# Substitutions in a minibinder against EngB

The target was the probable GTP-binding protein EngB from Ruegeria pomeroyi.

Target sequence: MTALPFPVAEEPDAFTAETGRKLFAGPSEFVKGVVAMSGLPPADRVEVCFAGRSNVGKSSLINALTGTKGLARASNTPGRTQEINFFTQGPELYLVDLPGYGYANAPLKVVEKWQKLLKQYLSGRQTLRRAFVLIDARHGVKAVDDEIMKLLDTSAVTFQCVLTKADKVKAAERDKVLAQVRAALAKHPAAYPEIVLTSSEKGDGIATLRSIIAHLE

Starting minibinder: MKVEIEFMTFEEAKEKLGLKEIEEISSKREHRIYRAKTKDGEKVTVTDFPKYLRGRKPAVVIEYED

The two are predicted to dock like this:
């Protein structure tokens, strides 16, 4: 049986959506920001992480998922020490906000420290079930995104592409970006074969992403 | 480099491609990665997603080595 390489996820049925809704109806809490592997909280529950270029809408997506304003905060300050931010979603889930990458004019030393910490986290975090790689629907996959995807491949971390800000592109432009994204994902064996389209502003794709996360074991 | 995605179980993919010399490289909760050869001698990496779409169907991704 042959199908499109990376189909766009459909909306969940009512029962599947309810599982996601229940998980994300519980409390969402900030745990800590870590700058080194020694600071990681216990690896004792299902964990997902979010990666993406700065300004891709990662904080907005996390806040939309949790229904919590200001839970995740965007960092727009180049040169600032980057942290891996841990949040709980109910008692059984960590949501992990990785530092944004690809900052315009970011100092090389900051970029190198971030990459080292990210590699250590992805290679060593046994409870991590999936990394969501956020791609701006207006831009598609960039070289820095591909580098993160290669790291996920070598770390054997399943990753899933999430197109953000999908409401900002017309259908024809979206089709072109999807084709580019699919070609990029095909190079990566750890790429989960499904793409999620999201718009945090309109709430599109949030129930889908909640349902995906709620069914991870 | 050629990549195929098939919505079938790993056992079905094994039969379809005549996979032999199968080595499990990684076994994670979300996926299993195998190296193998097809019956035509092609070296492949097969990533098995047994609970694709929340268990509604399986999927395998087959990457042929250059």
């Amino acid at each position: 049986m042959t199908a499109l390489p990376f189909p766009v996820a459909e909306e969940p049925d009512a029962f599947t959506a309810e599982t996601g809704r229940k998980l994300f109806a519980g409390p969402s809490e900030f745990v800590k920001g870590v700058v080194a592997m020694s600071g990681l909280p216990p690896a004792d529950r299902v964990e997902v992480c979010f990666a993406g270029r700065s300004n891709v809408g990662k904080s907005s997506l996390i806040n939309a998922l949790t229904g919590t304003k200001g839970l995740a905060r965007a960092s727009n300050t180049p040169g600032r020490t980057q942290e891996i931010n841990f949040f709980t979603q109910g008692p059984e889930l960590y949501l992990v906000d990785l530092p944004g990458y690809g900052y315009a004019n970011a100092p090389l030393k900051v970029v190198e420290k971030w990459q080292k910490l990210l590699k250590q986290y992805l290679s060593g975090r046994q409870t991590l079930r999936r990394a969501f790689v956020l791609i701006d629907a207006r831009h598609g996959v960039k070289a820095v995104d591909d580098e993160i995807m290669k790291l996920l491949d070598t770390s054997a971390v399943t990753f899933q592409c999430v197109l953000t800000k999908a409401d900002k592109v017309k259908a024809a432009e979206r089709d072109k970006v999807l084709a580019q994204v699919r070609a990029a994902l095909a190079k990566h064996p750890a790429a989960y074969p499904e793409i999620v389209l999201t718009s945090s502003e309109k709430g599109d794709g949030i129930a889908t992403l909640r349902s995906i996360i709620a069914h991870l074991e | 480099m050629k990549v195929e995605i098939e919505f079938m179980t790993f056992e079905e993919a094994k039969e379809k491609l005549g996979l032999k010399e199968i080595e499990e490289i990684s076994s994670k909760r979300e996926h299993r990665i195998y190296r193998a050869k097809t019956k035509d001698g092609e070296k492949v990496t097969v990533t098995d997603f047994p609970k694709y779409l929340r268990g509604r169907k399986p999927a395998v991704v087959i990457e042929y080595e250059d």

All structures and outcomes were computed rather than measured, with each effect judged by comparing predicted interfaces.

## F7V/T47Y/R54Q

F7V/T47Y/R54Q left computed binding about level, so the starting sequence remained the working design. The binder adopted a different pose, in which its Val7 had no stable partner. Its Tyr47 lay against target Thr154, Ser155 and Ala156, while its Gln54 traded target His215 for Pro7 and a hydrogen bond to Glu194. Gains and losses may have cancelled.

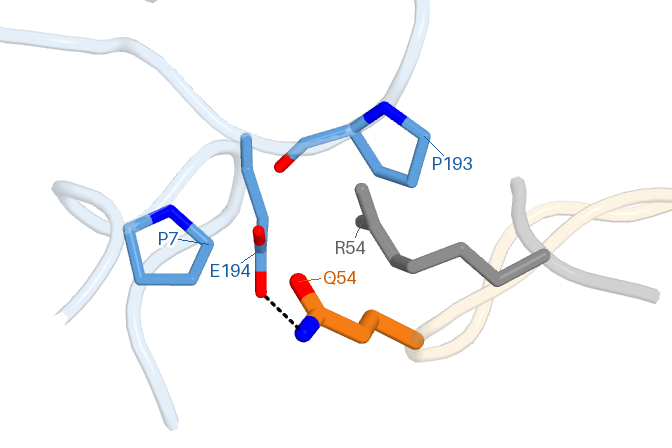
R54Q near target Pro7, Pro193 and Glu194 (blue), with the old side chain gray, the new one orange and the old binder overlaid on the new pose. Dashes in these pictures mark polar contacts in a single prediction; the text follows the consensus of the predictions, so the two can differ.

## I5V

I5V made little difference in silico and was not kept. The shorter side chain, on the binder's first strand, still touched target Pro5 and Pro193. The pose shifted, moving binder Phe7 from target Ala3 to Pro7 and Glu194.

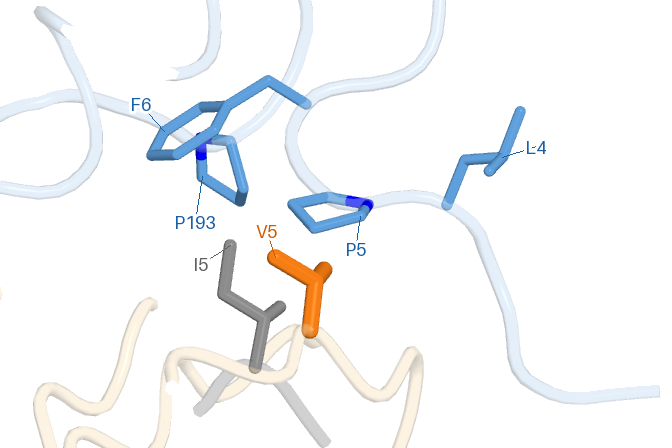
I5V beside target Leu4, Pro5, Phe6 and Pro193.

## E6L

With E6L, computed binding went down. Binder Glu6 had hydrogen-bonded to the backbone of target Met1, which a leucine side chain cannot do, and the variant could not be placed reliably. That bond alone is a poor explanation, since I5V had lost it without penalty.

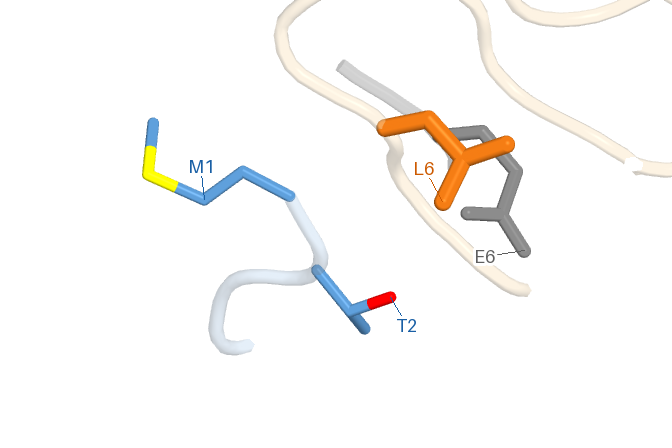
E6L with target Met1 and Thr2.

## V3Y/S26T/Y52L

V3Y/S26T/Y52L roughly tied with the working design in silico and was set aside. Binder Tyr52 had rested against target Tyr192, Pro193 and Glu194. In a different pose, Leu52 met target Pro189 and Ala190, and binder Tyr3 hydrogen-bonded to target Lys150, perhaps compensating. Binder Thr26 made no lasting contact.

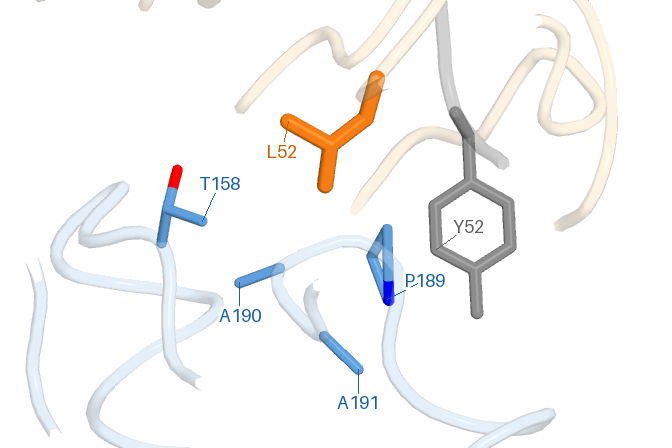
Y52L near target Pro189 and Ala190, with the old binder overlaid on the new pose.

## R56H

Computed binding held about steady with R56H, which was not adopted. This binder loop position exchanged a salt bridge to target Asp13 for packing against Tyr192, Ile212 and His215 as the pose shifted, apparently an even trade.

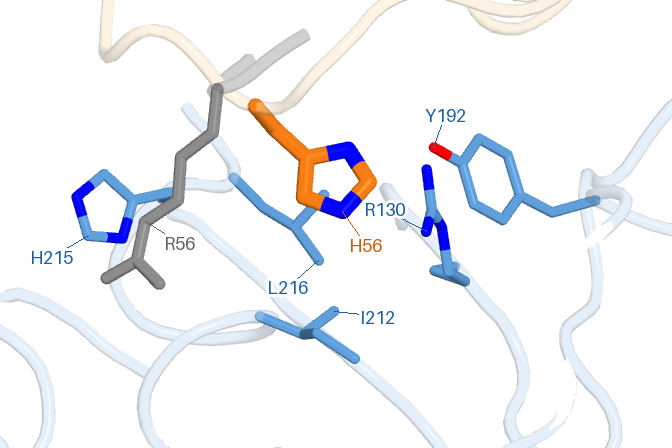
R56H near target Tyr192, Ile212 and His215, with the old binder overlaid on the new pose.

## F49E

F49E underperformed badly in silico. Phe49, on the binder's fourth strand, had covered target Tyr192 and Pro193, and with glutamate no dependable pose emerged. Those rings probably need a nonpolar partner, because burying a carboxylate against them would strip its water without offering a countercharge.

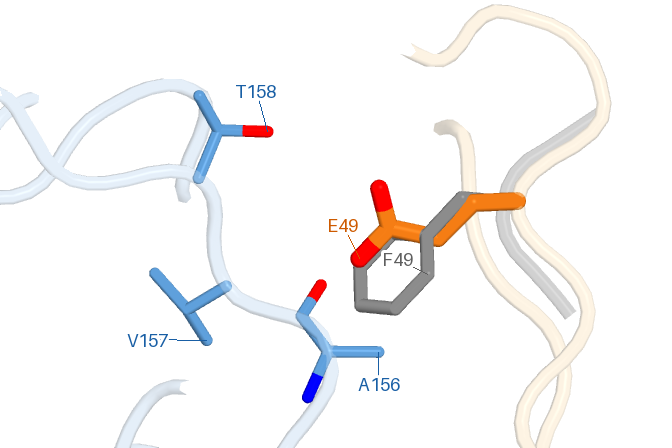
F49E with target Ala156, Val157 and Thr158, with the old binder overlaid on the new pose.

## V3F/E6F/F7L

V3F/E6F/F7L lowered computed binding. Binder Val3, Glu6 and Phe7 had contacted target Ala186, Met1 and Ala3, respectively. The variant's placement was uncertain and no single substitution could be blamed, although it shared a hydrophobic position 6 with E6L.

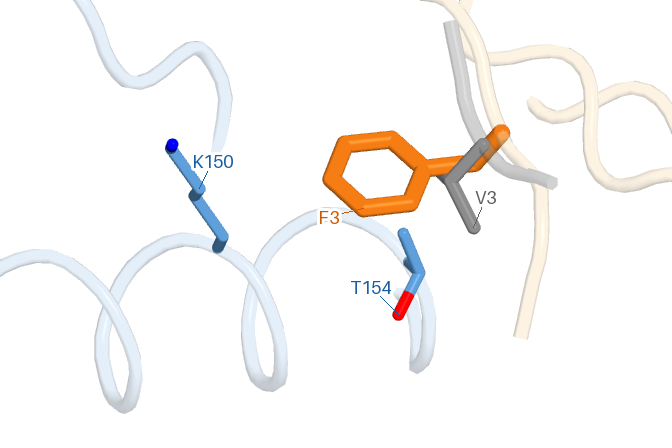
V3F with target Lys150 and Thr154, with the old binder overlaid on the new pose.

## E63M

E63M sent computed binding sharply up and became the working design. Glu63, on the binder's fifth strand, had only grazed target Pro189, whereas methionine lay along Lys187, His188 and Pro189. A flexible, uncharged side chain probably settled against this stretch more easily than a strongly hydrated carboxylate.

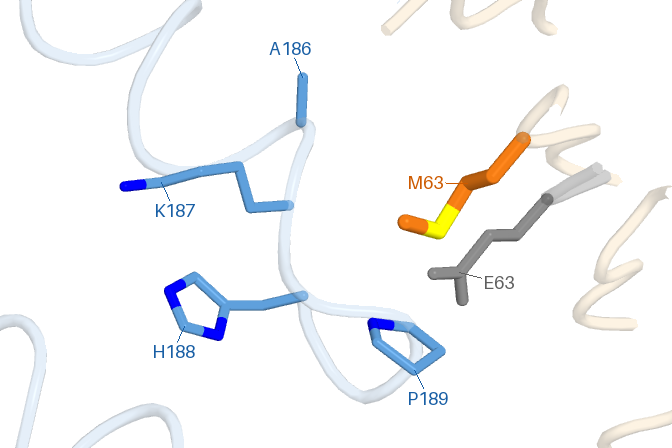
E63M beside target Ala186, Lys187, His188 and Pro189.

## M63Q

M63Q performed about as well in silico as the working design, which kept methionine. Glutamine replaced the packing with a hydrogen bond to the backbone of target Ala186. The earlier gain therefore seemed to reflect a neutral side chain able to engage this patch, more than hydrophobicity itself.

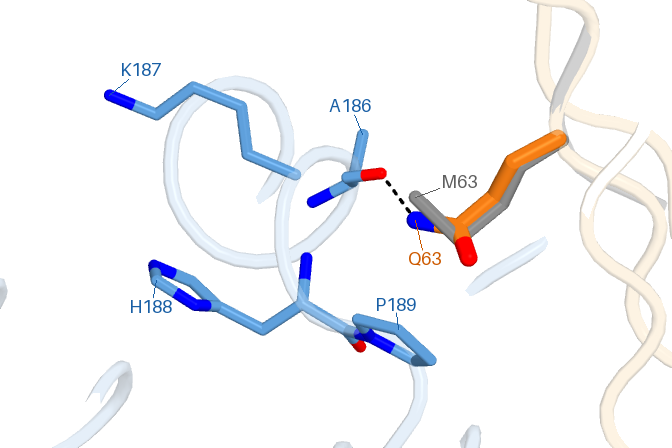
M63Q beside target Ala186, Lys187, His188 and Pro189.

## I33F

Computed binding fell steeply with I33F. Ile33, on the binder's third strand, had touched target Pro189, and phenylalanine reached Ala190 as well. However, binder Arg29 lost contacts with target Arg129 and the Glu217 backbone, and binder Tyr52 left target Tyr192. The larger ring may have disturbed the fit elsewhere.

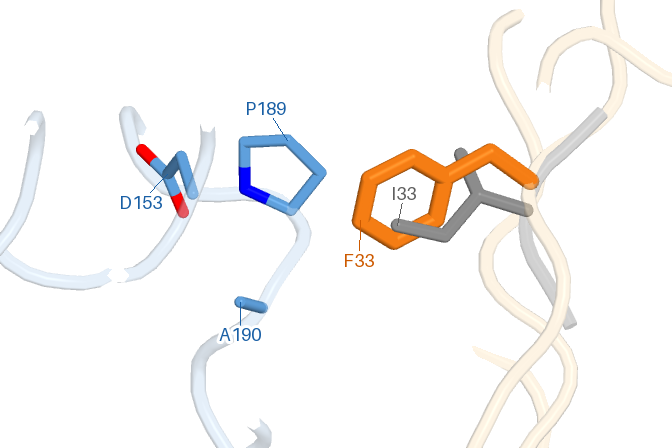
I33F near target Asp153, Pro189 and Ala190.

## V3E

V3E underperformed the working design by a wide margin in silico. Binder Val3 had touched target Pro5 and Ala186, but glutamate kept only Ala186. Binder Ile5 also lost target Pro5, and binder Ile33 lost target Pro189, suggesting that a charge unsettled this nonpolar region.

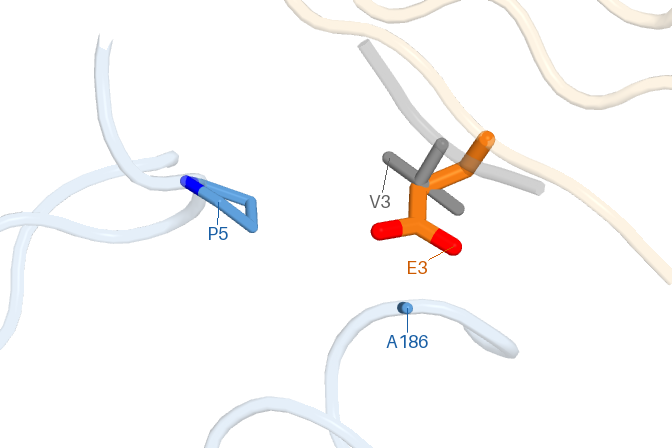
V3E with target Pro5 and Ala186.

## R56K

R56K nudged computed binding up and was carried forward. Lysine preserved the salt bridge that arginine had made with target Asp13, so the contacts did not explain the slight gain.

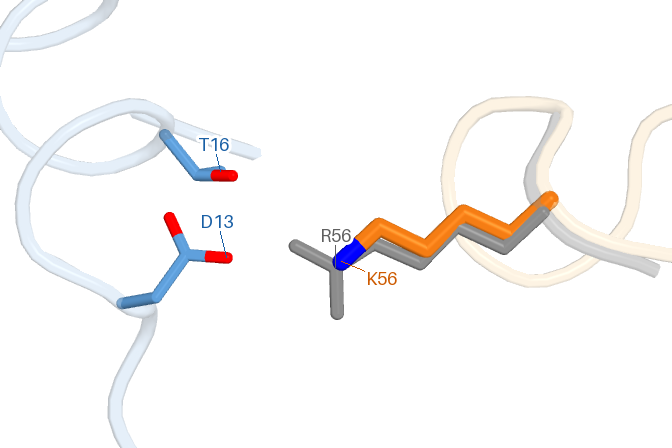
R56K near target Asp13 and Thr16.

## E6K/R29P/R54Y

E6K/R29P/R54Y outperformed the working design in silico and replaced it. Binder Tyr54 kept arginine's contacts with target Thr16 and His215 and added Ser211 and Ile212, a helical surface plausibly suited to a broad ring. Binder Pro29 gave up target Glu217 but stayed against Arg129, no longer placing a like charge beside it. Binder Lys6 only brushed target Met1 and Thr2. The individual contributions were not separated.

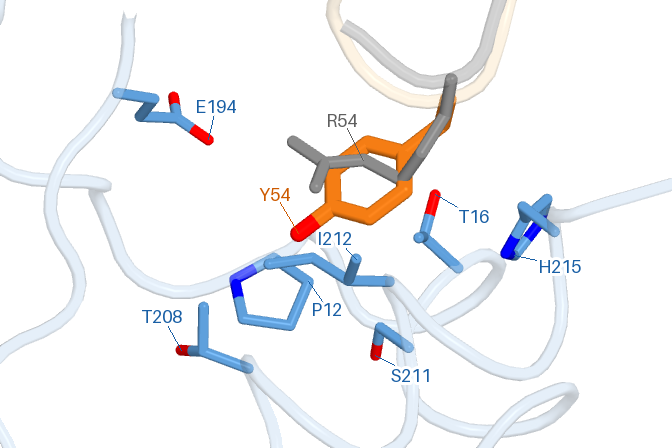
R54Y among target Thr16, Ser211, Ile212 and His215.

## P29Q/H31N/Y54V

P29Q/H31N/Y54V drove computed binding far down. Binder Val54 reached only target His215, and binder Asn31 kept the hydrogen bond to target Thr158 but lost histidine's packing. Binder Gln29 added hydrogen bonds to target Arg129 and Glu217, which apparently could not make up for the missing rings.

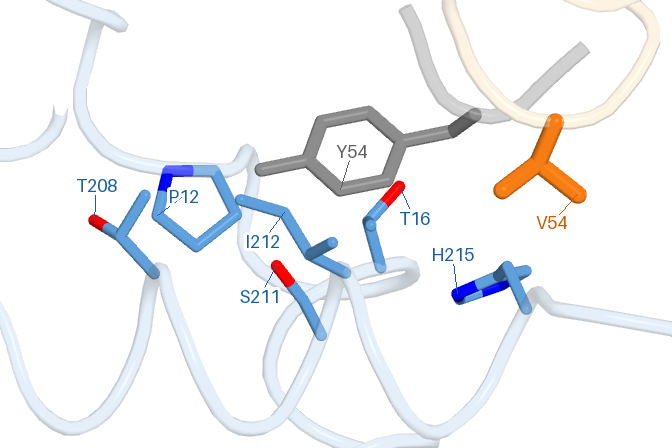
Y54V among target Thr16, Ser211, Ile212 and His215.

## V3H/H31Y/V61L

In silico, V3H/H31Y/V61L underperformed severely. Binder Tyr31 hydrogen-bonded to the target backbone from Ala156 to Thr158, and binder His3 added target Pro5, but binder Leu61 lost valine's contact with target Pro193. Larger side chains may have spoiled a close fit, although the responsible substitution remained unknown.

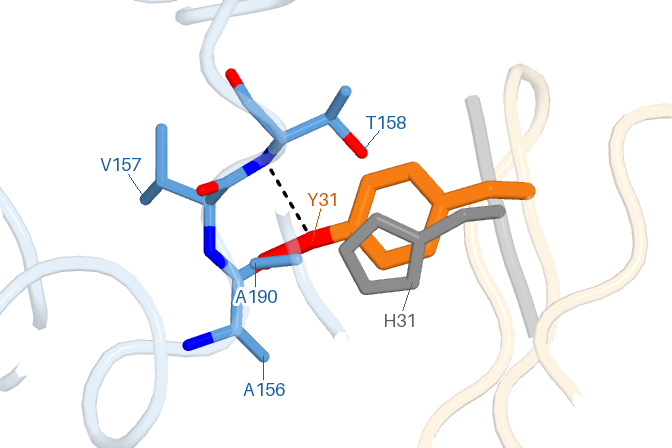
H31Y beside target Ala156, Val157, Thr158 and Ala190.

## I5V in the updated background

This time I5V brought computed binding down sharply. Binder Ile5 had contacted target Ala3, Pro5 and Pro193, whereas valine met Pro189 in a different pose. Given the earlier neutral result, the cost of shortening this side chain seemed to depend on the surrounding sequence.

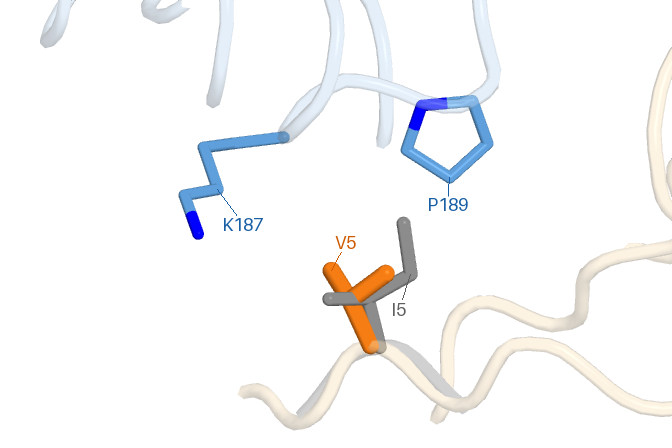
I5V near target Lys187 and Pro189, with the old binder overlaid on the new pose.

## I5V/S26T/P29R

I5V/S26T/P29R left computed binding essentially unchanged and was not kept. Binder Val5 only skimmed the target. Binder Thr26 rested on target Ala156, and binder Arg29 regained target Glu217 despite the like charge of nearby Arg129. These contacts may have offset the looser packing at position 5.

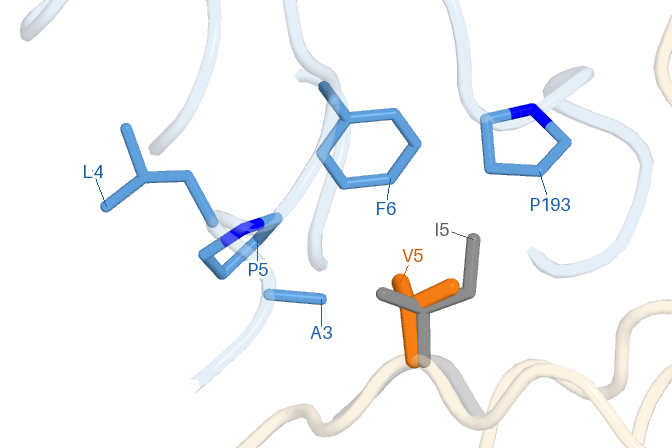
I5V beside target Ala3, Pro5, Phe6 and Pro193.

## E30T

E30T caused a large drop in computed binding. Binder Glu30, in a loop, had formed a salt bridge with target Arg130 and touched Arg129 and Thr158. The shorter, neutral threonine kept only Arg129, and neighbouring binder residues lost packing too. This basic patch probably favors both glutamate's charge and its reach.

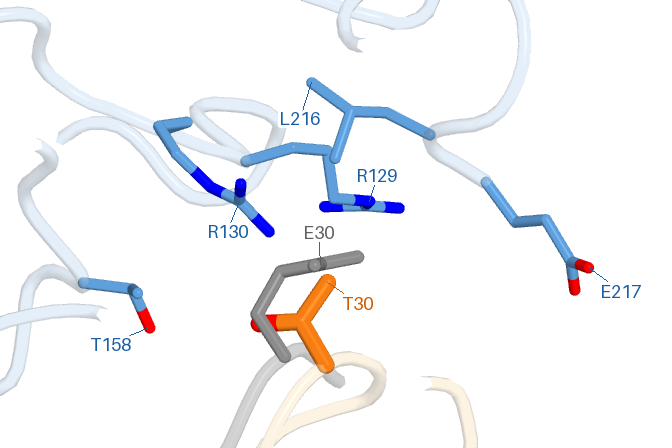
E30T near target Arg129, Arg130 and Thr158.

## The final design and what the predictions favor

The best design carried E6K/R29P/R54Y/R56K/E63M and far outperformed the starting sequence in silico.

Final sequence: MKVEIKFMTFEEAKEKLGLKEIEEISSKPEHRIYRAKTKDGEKVTVTDFPKYLYGKKPAVVIMYED

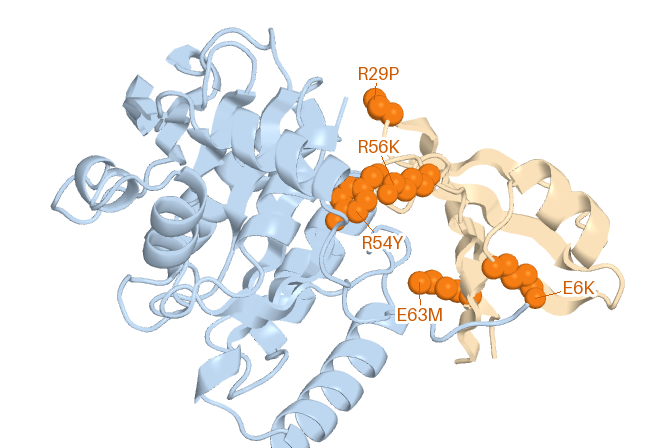
The whole final complex, with the target pale blue, the binder pale orange and side chains that differ from the start as orange spheres.

The predictions favored a binder that covered target Ala186 through Pro193 with closely fitting, uncharged side chains. That meant aromatic Phe49 against target Tyr192 and Pro193, supported by aliphatic Val3, Ile5, Ile33 and Val61 on the binder's strands. The clearest gain came at binder position 63, where methionine replaced glutamate and glutamine served about equally well.

Around this core, the predictions favored complementary charges: binder Glu30 opposite target Arg130, and binder Lys56 opposite target Asp13, though the preference at position 56 was mild. Rings also appeared useful, with binder His31 on target Thr158 and binder Tyr54 on target Ile212 and His215, but that evidence came only from combined substitutions.

The changes to avoid, by these predictions, were glutamate at binder positions 3, 49 or 63, a bulky ring at 33, loss of the acid at 30 and probably a hydrophobic residue at 6. Shortening binder Ile5 was risky, and extra local contacts did not reliably raise computed binding when packing elsewhere was lost.